The binder covered a largely helical surface on a coiled coil domain-containing protein from Thalassolituus, where nonpolar side chains lay beside an acidic loop and the basic end of the chain.

Target sequence: MVSKQAYQEQLEARLLVMQTEIDQLKVKLRQAERALEEYKVDFDSDGALEEMNEYFEEIRITLYDLKAANDEVWQPLKTGIGEAWNALNDNLTDIHHRIK

Starting minibinder, 88 residues: MSEKEEFKEAVQEAAKLIKELNKSGIISGTEKIIIILALVAIVKTGSLAKIIKLVRLLKKLKNDNSEENLEELEKYVDEILEEHRKNQ

A model of the two together, with the target as the first chain:
């Protein structure tokens, strides 16, 4: 059985990496917006980033709640993280692989 | 119409199509990000041929939302990004 503390530490480490990946992607998208400014195109790159930020924030909030939870309730919180985690991790991995 | 104006109009058409495909759910937010970065790569080179092909593939997917058309678009997008990476 994985301890609550060990699970928390694994998530915290991965979240730091994901935050860095999201920040780097934000920079690339801002550069893309500047490169396209001359063409007066209006596309919602912030909307795509907003979805990723929402998943990240959901995980971060749930991790905060998990830290406060006693041993009796932490397993349901662990289960609740899974969908947002998989979505964010899959999106960032796919982007990183394809844009390198 | 000059080649520069043709290029600008094609870039604007591509951007419009990308937004429409994402709004309708045909492409995900992740796919939208990747295609936008490929669009930027084309803009940096100024290739009219590449932007015309991108627009054609985007229109094809919009008109017929099939796995084959999506795969064709993604393959070309990956080619653009691979070319861009080699030139950096």
């Amino acid at each position: 059985m994985v301890s609550k503390q060990a699970y928390q530490e694994q998530l915290e480490a991965r979240l730091l990496v994901m935050q860095t990946e999201i920040d780097q992607l934000k920079v690339k998208l801002r550069q893309a917006e500047r490169a396209l400014e001359e063409y007066k195109v209006d596309f919602d790159s912030d909307g795509a980033l907003e979805e990723m930020n929402e998943y990240f924030e959901e995980i971060r909030i749930t991790l905060y709640d998990l830290k406060a939870a006693n041993d009796e309730v932490w397993q349901p919180l662990k289960t609740g993280i899974g969908e947002a985690w998989n979505a964010l991790n899959d999106n960032l991995t796919d982007i990183h692989h394809r844009i390198k | 119409m000059s080649e520069k104006e043709e290029f600008k109009e094609a870039v604007q058409e591509a951007a419009k199509l990308i937004k429409e495909l994402n709004k309708s759910g045909i492409i995900s937010g992740t796919e939208k990000i990747i295609i936008i970065l490929a669009l930027v790569a084309i803009v940096k080179t100024g290739s009219l041929a590449k932007i015309i092909k991108l627009v054609r593939l985007l229109k094809k997917l919009k008109n017929d939302n099939s796995e084959e058309n999506l795969e064709e678009l993604e393959k070309y997008v990956d080619e653009i990004l691979e070319e861009h990476r080699k030139n950096q």

Binder helix 1 ran past target Y39 and the loop after it. Helix 2 lay across target L25, L29, L36 and I95, and helix 4 reached target R98 to K100. All structures and shifts in binding were computed predictions, and none was checked by experiment. Every swap was made in the binder, on the best design so far, called the baseline.

## Mutant 1: V11W and E74F

Predicted binding was greatly reduced. V11 had rested against target Y39, and E74 had grazed target R98. The mutant gave no reliable pose, so its contacts could not be read. Tryptophan may have been too bulky beside the tyrosine, but either swap could have been responsible.

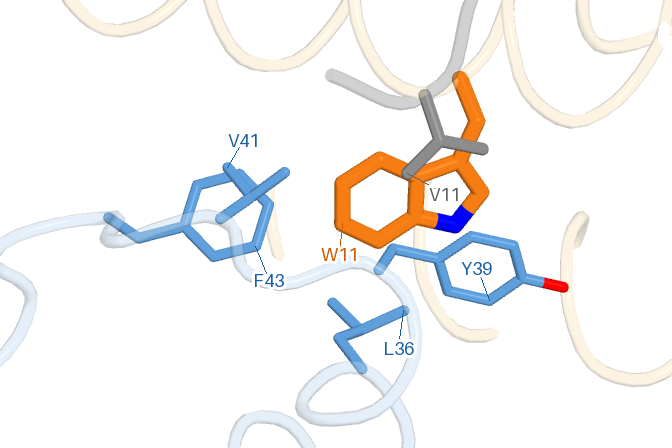
V11W near target L36, Y39, V41 and F43, with the old side chain gray, the new one orange and target residues blue. In every panel, a dashed line is a polar contact in that particular model; some don't hold up in repeat predictions, and the text doesn't count them.

## Mutant 2: V11E and V77I

This pair was inferior by the computed score. E11 still lay against target Y39, and I77, like the valine, only brushed target R98. The contacts did not explain the loss, although a carboxylate may have suited the aromatic ring less well than valine did.

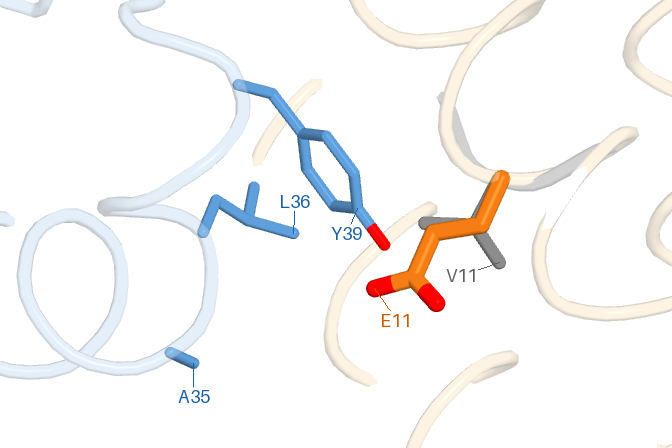
V11E near target A35, L36 and Y39, with the old binder laid onto the new pose.

## Mutant 3: I36V and L81F

Predicted binding improved, and both swaps entered the baseline. The smaller V36 kept its contact with target F43. L81 had met only target I99, whereas F81 also covered target R98, plausibly because a flat ring sits well along an arginine. Binder K32 gained a hydrogen bond to the target F43 backbone, and binder E74 a backbone hydrogen bond with target R98. Neither swap was tested alone.

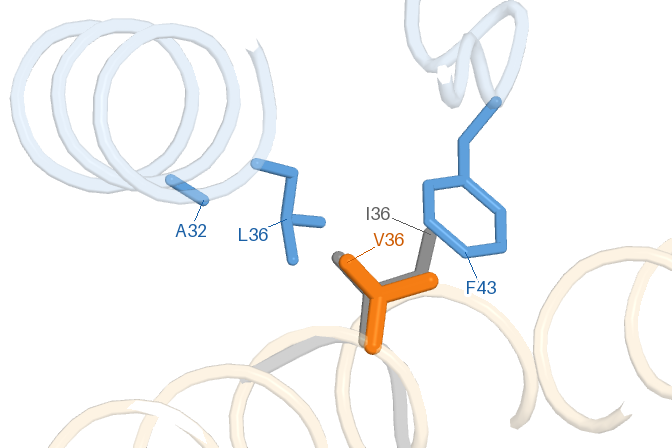
I36V near target A32, L36 and F43.

## Mutant 4: K19Q and N22H

These swaps left predicted binding essentially unchanged, and the baseline stood. K19 had hydrogen-bonded to the target D42 backbone and leaned on D42 and F43, while Q19 only skimmed that loop. H22 came lightly against target G47, where asparagine had no lasting contact. Extra packing by helix 2 may have offset the looser hold on the loop.

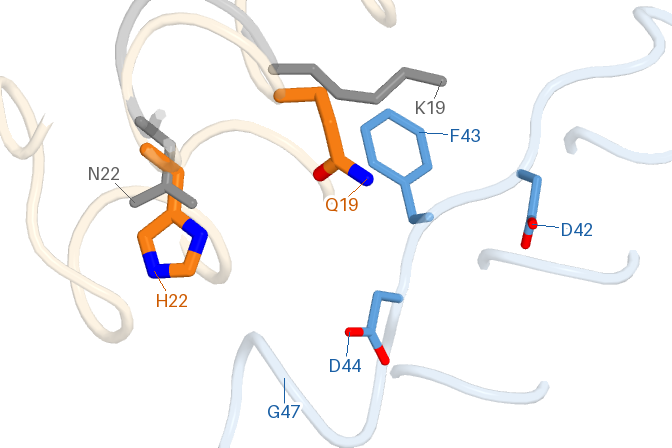
K19Q and N22H near target D42, F43, D44 and G47.

## Mutant 5: K32M and I33R

Predicted binding was reduced. M32 lost the lysine's hydrogen bonds to the backbone of target F43 and D44. I33 had nestled among target L25, L29, A48 and I95. R33 kept L29 and A48 and bonded to the D44 backbone, probably a poor trade in so nonpolar a patch. Binder T30 also lost its hydrogen bond to target N91.

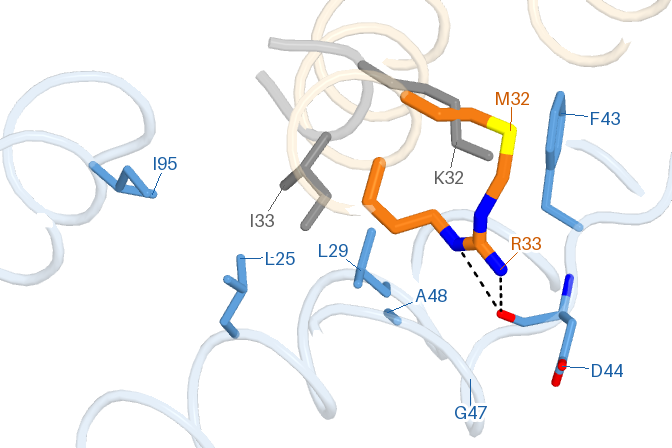
I33R and K32M near target L25, L29, F43, D44, A48 and I95.

## Mutant 6: I33L and I34M

By the computed score, the mutant was inferior. L33 reached target S45 but let go of L25 and I95, and M34 exchanged target D94 for I99. Binder E74 and R85 lost hydrogen bonds to the target's tail. Both new residues were nonpolar, which suggested that isoleucine's branched shape mattered at one or both sites.

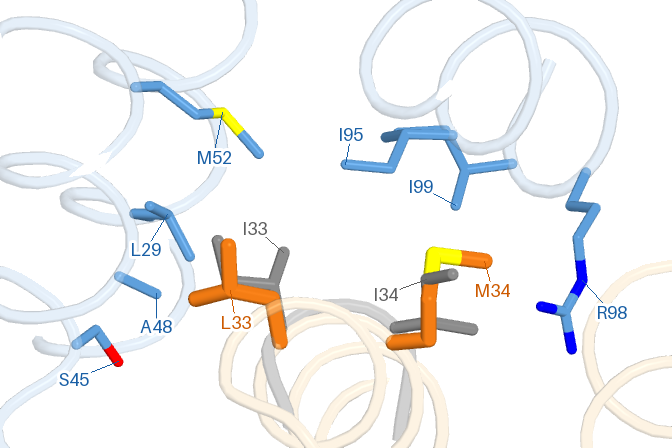
I33L and I34M near target L29, S45, A48, I95, R98 and I99.

## Mutant 7: V36D and V40L

Predicted binding stayed about level, and neither swap was kept. D36 still met target F43, and L40 held the valine's contacts with target A32 and L36. Binder A15 and I18 slipped off target F43, while binder L37 gained target L29. Even a charge appeared tolerable at position 36, at least alongside L40.

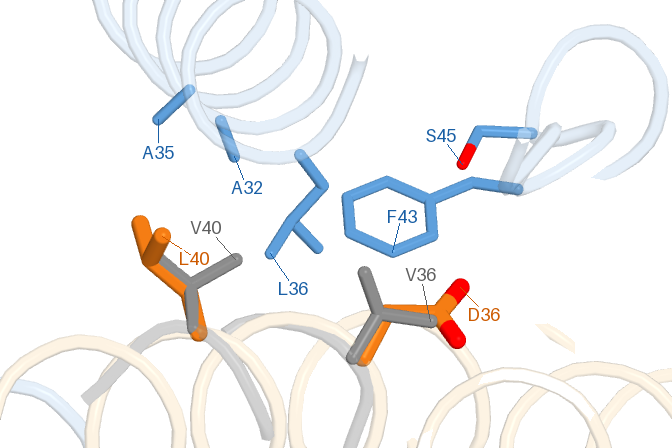
V40L and V36D near target A32, A35, L36 and F43.

## Mutant 8: K32Y and I33W

The two aromatics reduced predicted binding. Y32 lay against target F43 in place of the lysine's backbone hydrogen bonds. W33 retained target L29 and A48 but lost L25 and I95, as arginine and leucine had. That repeated pattern suggested isoleucine spanned this patch especially well.

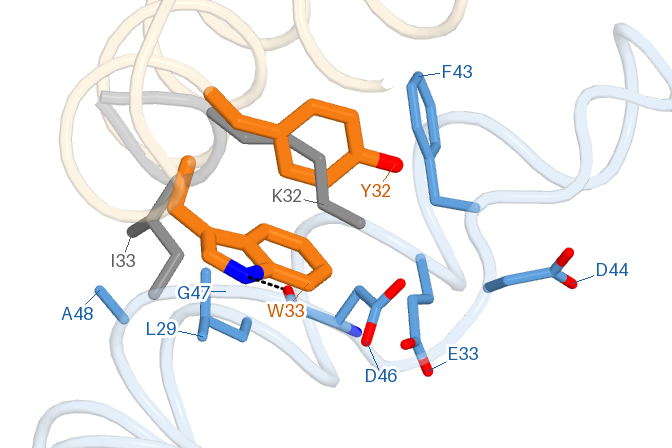
I33W and K32Y near target L29, F43, D44 and A48.

## Mutant 9: K8R and K19G

No clear change in predicted binding followed, so the baseline remained. R8 stayed on target Y39 and added a hydrogen bond to the target E38 backbone. G19 gave up all the lysine's contacts with target D42 and F43. Either the effects cancelled or neither position counted for much.

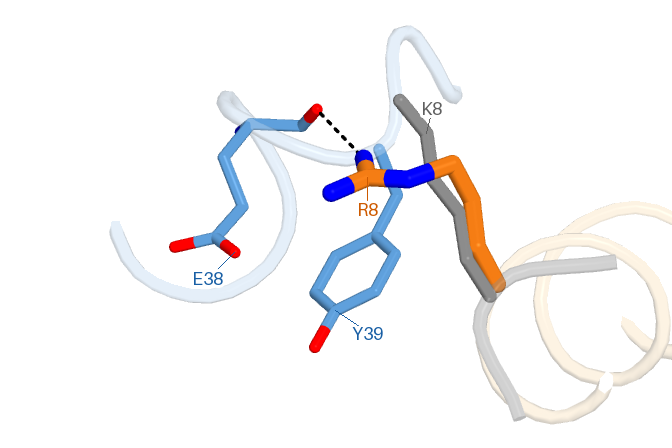
K8R near target E38 and Y39.

## Mutant 10: V11A and F81V

This mutant was far inferior by the computed score. A11 fell short of target Y39, and V81 kept target I99 but no longer covered R98. A new salt bridge from binder E31 to target R98 did not make up the difference. Smaller side chains probably left both ends of the interface underpacked.

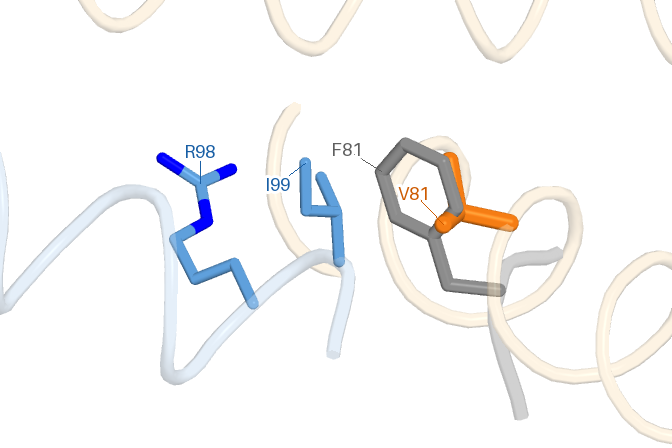
F81V near target R98 and I99.

## Mutant 11: K19Q and K32A

Predicted binding was improved, and this became the baseline. Q19 preserved the hydrogen bond to the target D42 backbone and the contact with F43. A32 on the binder shed the lysine's hydrogen bonds and barely reached target F43, while neighbouring I33 gained target L49. Removing the long lysine may have let helix 2 settle. Its bonds seemed dispensable, pointing toward position 33 as the trouble in mutants 5 and 8.

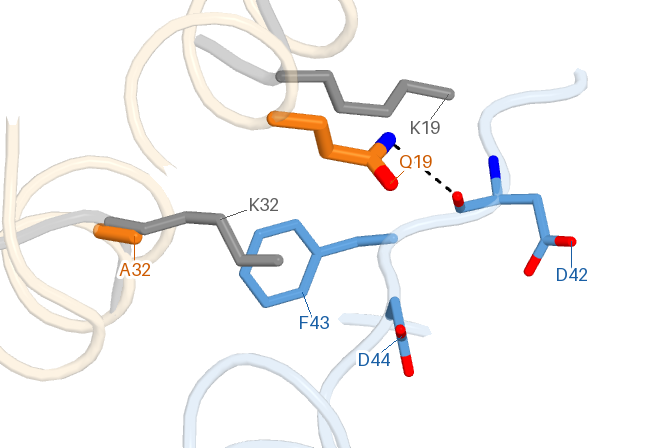
K19Q and K32A near target D42, F43 and D44.

## Mutant 12: Q19K and G29P

Predicted binding was roughly unchanged, and the swaps were dropped. K19 only grazed target D42, without the glutamine's hydrogen bond. P29 brushed target E51, where glycine had brushed A48. Binder I33 lost target L25 and L49 as binder L37 gained L29, perhaps an even exchange. Position 19 again looked tolerant.

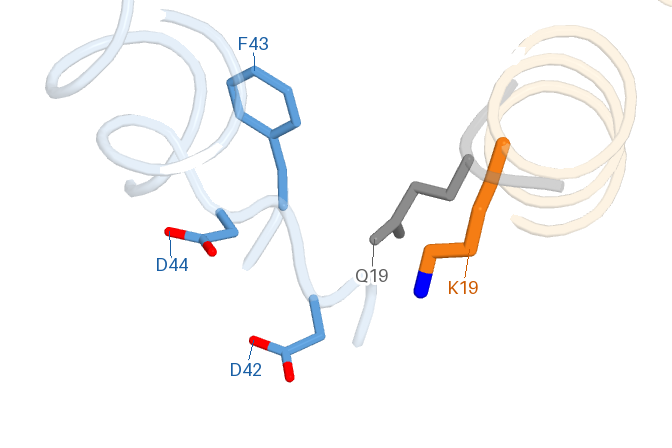
Q19K near target D42, F43 and D44.

## Mutant 13: T30V and L37I

A large reduction in predicted binding followed. V30 still touched target N91 and I95 but lacked the hydroxyl for threonine's hydrogen bond to N91. I37 kept target I99 and added K28 and L29. The lost bond was a plausible cause, though the altered branching at position 37 could also have hurt.

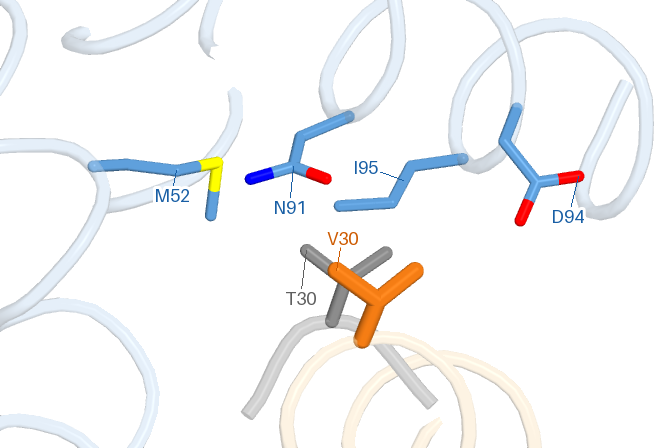
T30V near target M52, N91, D94 and I95.

## Mutant 14: E31N and R85F

The computed score placed this mutant as inferior to the baseline. E31 had made no persistent contact, and N31 only skimmed target R98. R85 had lain along target K100, whereas F85 turned to I99. A ring may have been a poorer partner than arginine for the polar end of the target chain.

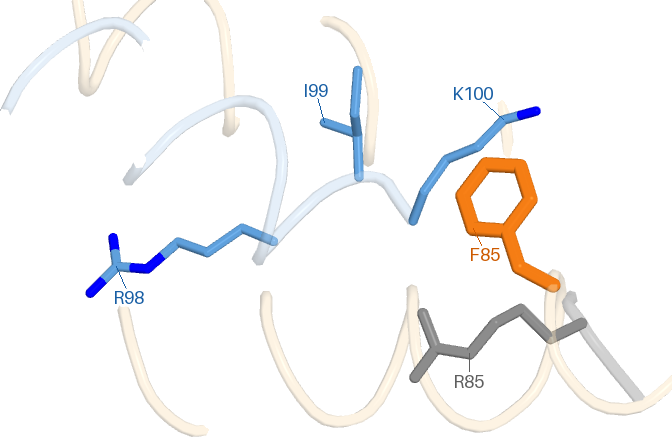
R85F near target R98, I99 and K100.

## Mutant 15: N22H and V43E

Here predicted binding improved, and both swaps were carried forward. N22 had grazed target A48, and H22 lightly touched both G47 and A48. E43 kept the valine's packing on target Y39 and added a hydrogen bond, as suits a carboxylate near a tyrosine hydroxyl. Binder Q12 also settled against that ring. E43 seemed the likelier contributor, but it was not tested alone.

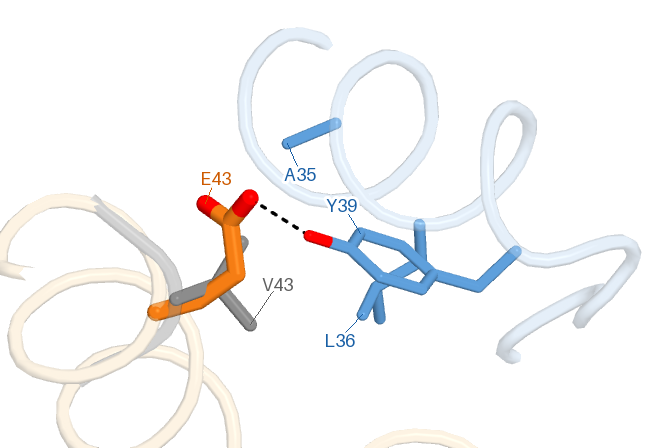
V43E near target A35, L36 and Y39.

## Mutant 16: H22F and V36S

Predicted binding was sharply reduced, and the pose shifted. F22 lost the light contacts with target G47 and A48, and S36 left target F43. Binder F7 came off target Y39, and Q19 lost target F43 and D44. Since aspartate had been tolerated at position 36, polarity alone seemed an unlikely cause. Serine's small size or the new ring may have unseated the binder.

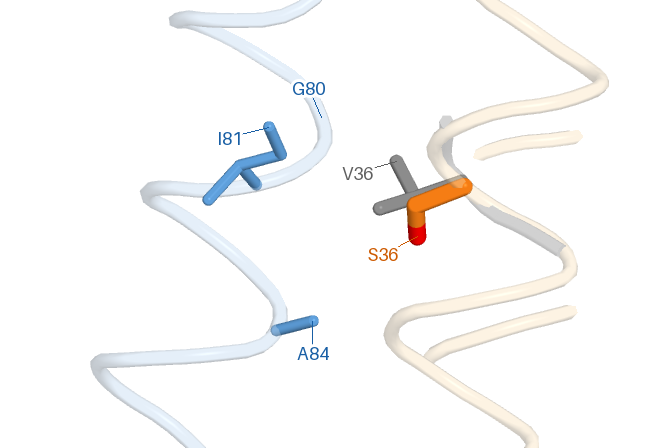
V36S near target G80, I81 and A84, with the old binder laid onto the new pose.

## The final design and the target's preferences

Mutant 15 was the best overall, carrying K19Q, N22H, K32A, I36V, V43E and L81F. It was far superior to the start by the computed score, and its interface was predicted with confidence.

Final sequence: MSEKEEFKEAVQEAAKLIQELHKSGIISGTEAIIIVLALVAIEKTGSLAKIIKLVRLLKKLKNDNSEENLEELEKYVDEIFEEHRKNQ

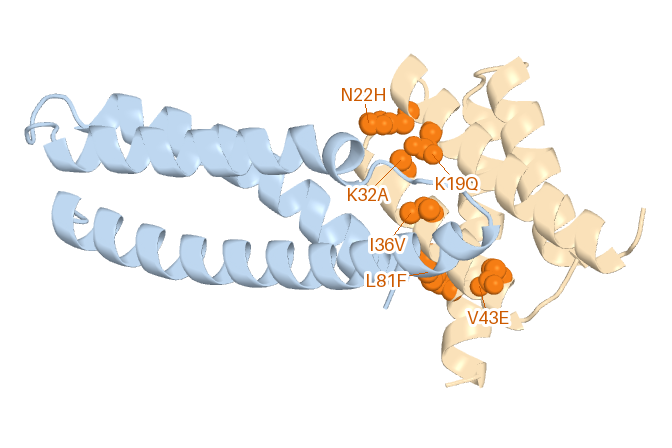
The whole final complex, with the target pale blue, the binder pale orange and side chains that differ from the start as orange spheres.

Because the swaps came in pairs, preferences at single positions remained inferences. In the centre, the predictions favored binder I33 against target L25, L29, A48, L49 and I95, flanked by nonpolar I34, L37 and V40. They also favored a hydroxyl at binder position 30 for target N91 and a small residue at 32.

Around target Y39, they favored a compact nonpolar side chain at binder position 11 and a hydrogen-bonding glutamate at 43, with V36 on target F43. At the target's tail, they favored an aromatic at binder position 81 over R98 and I99, and arginine at 85 beside K100. Binder D78, never varied, formed a salt bridge with target R98.

Binder positions 8 and 19 looked permissive. The predictions argued against replacing V11 or I33, shrinking F81, and the pairings T30V with L37I and H22F with V36S. Extra contacts alone did not ensure better predicted binding.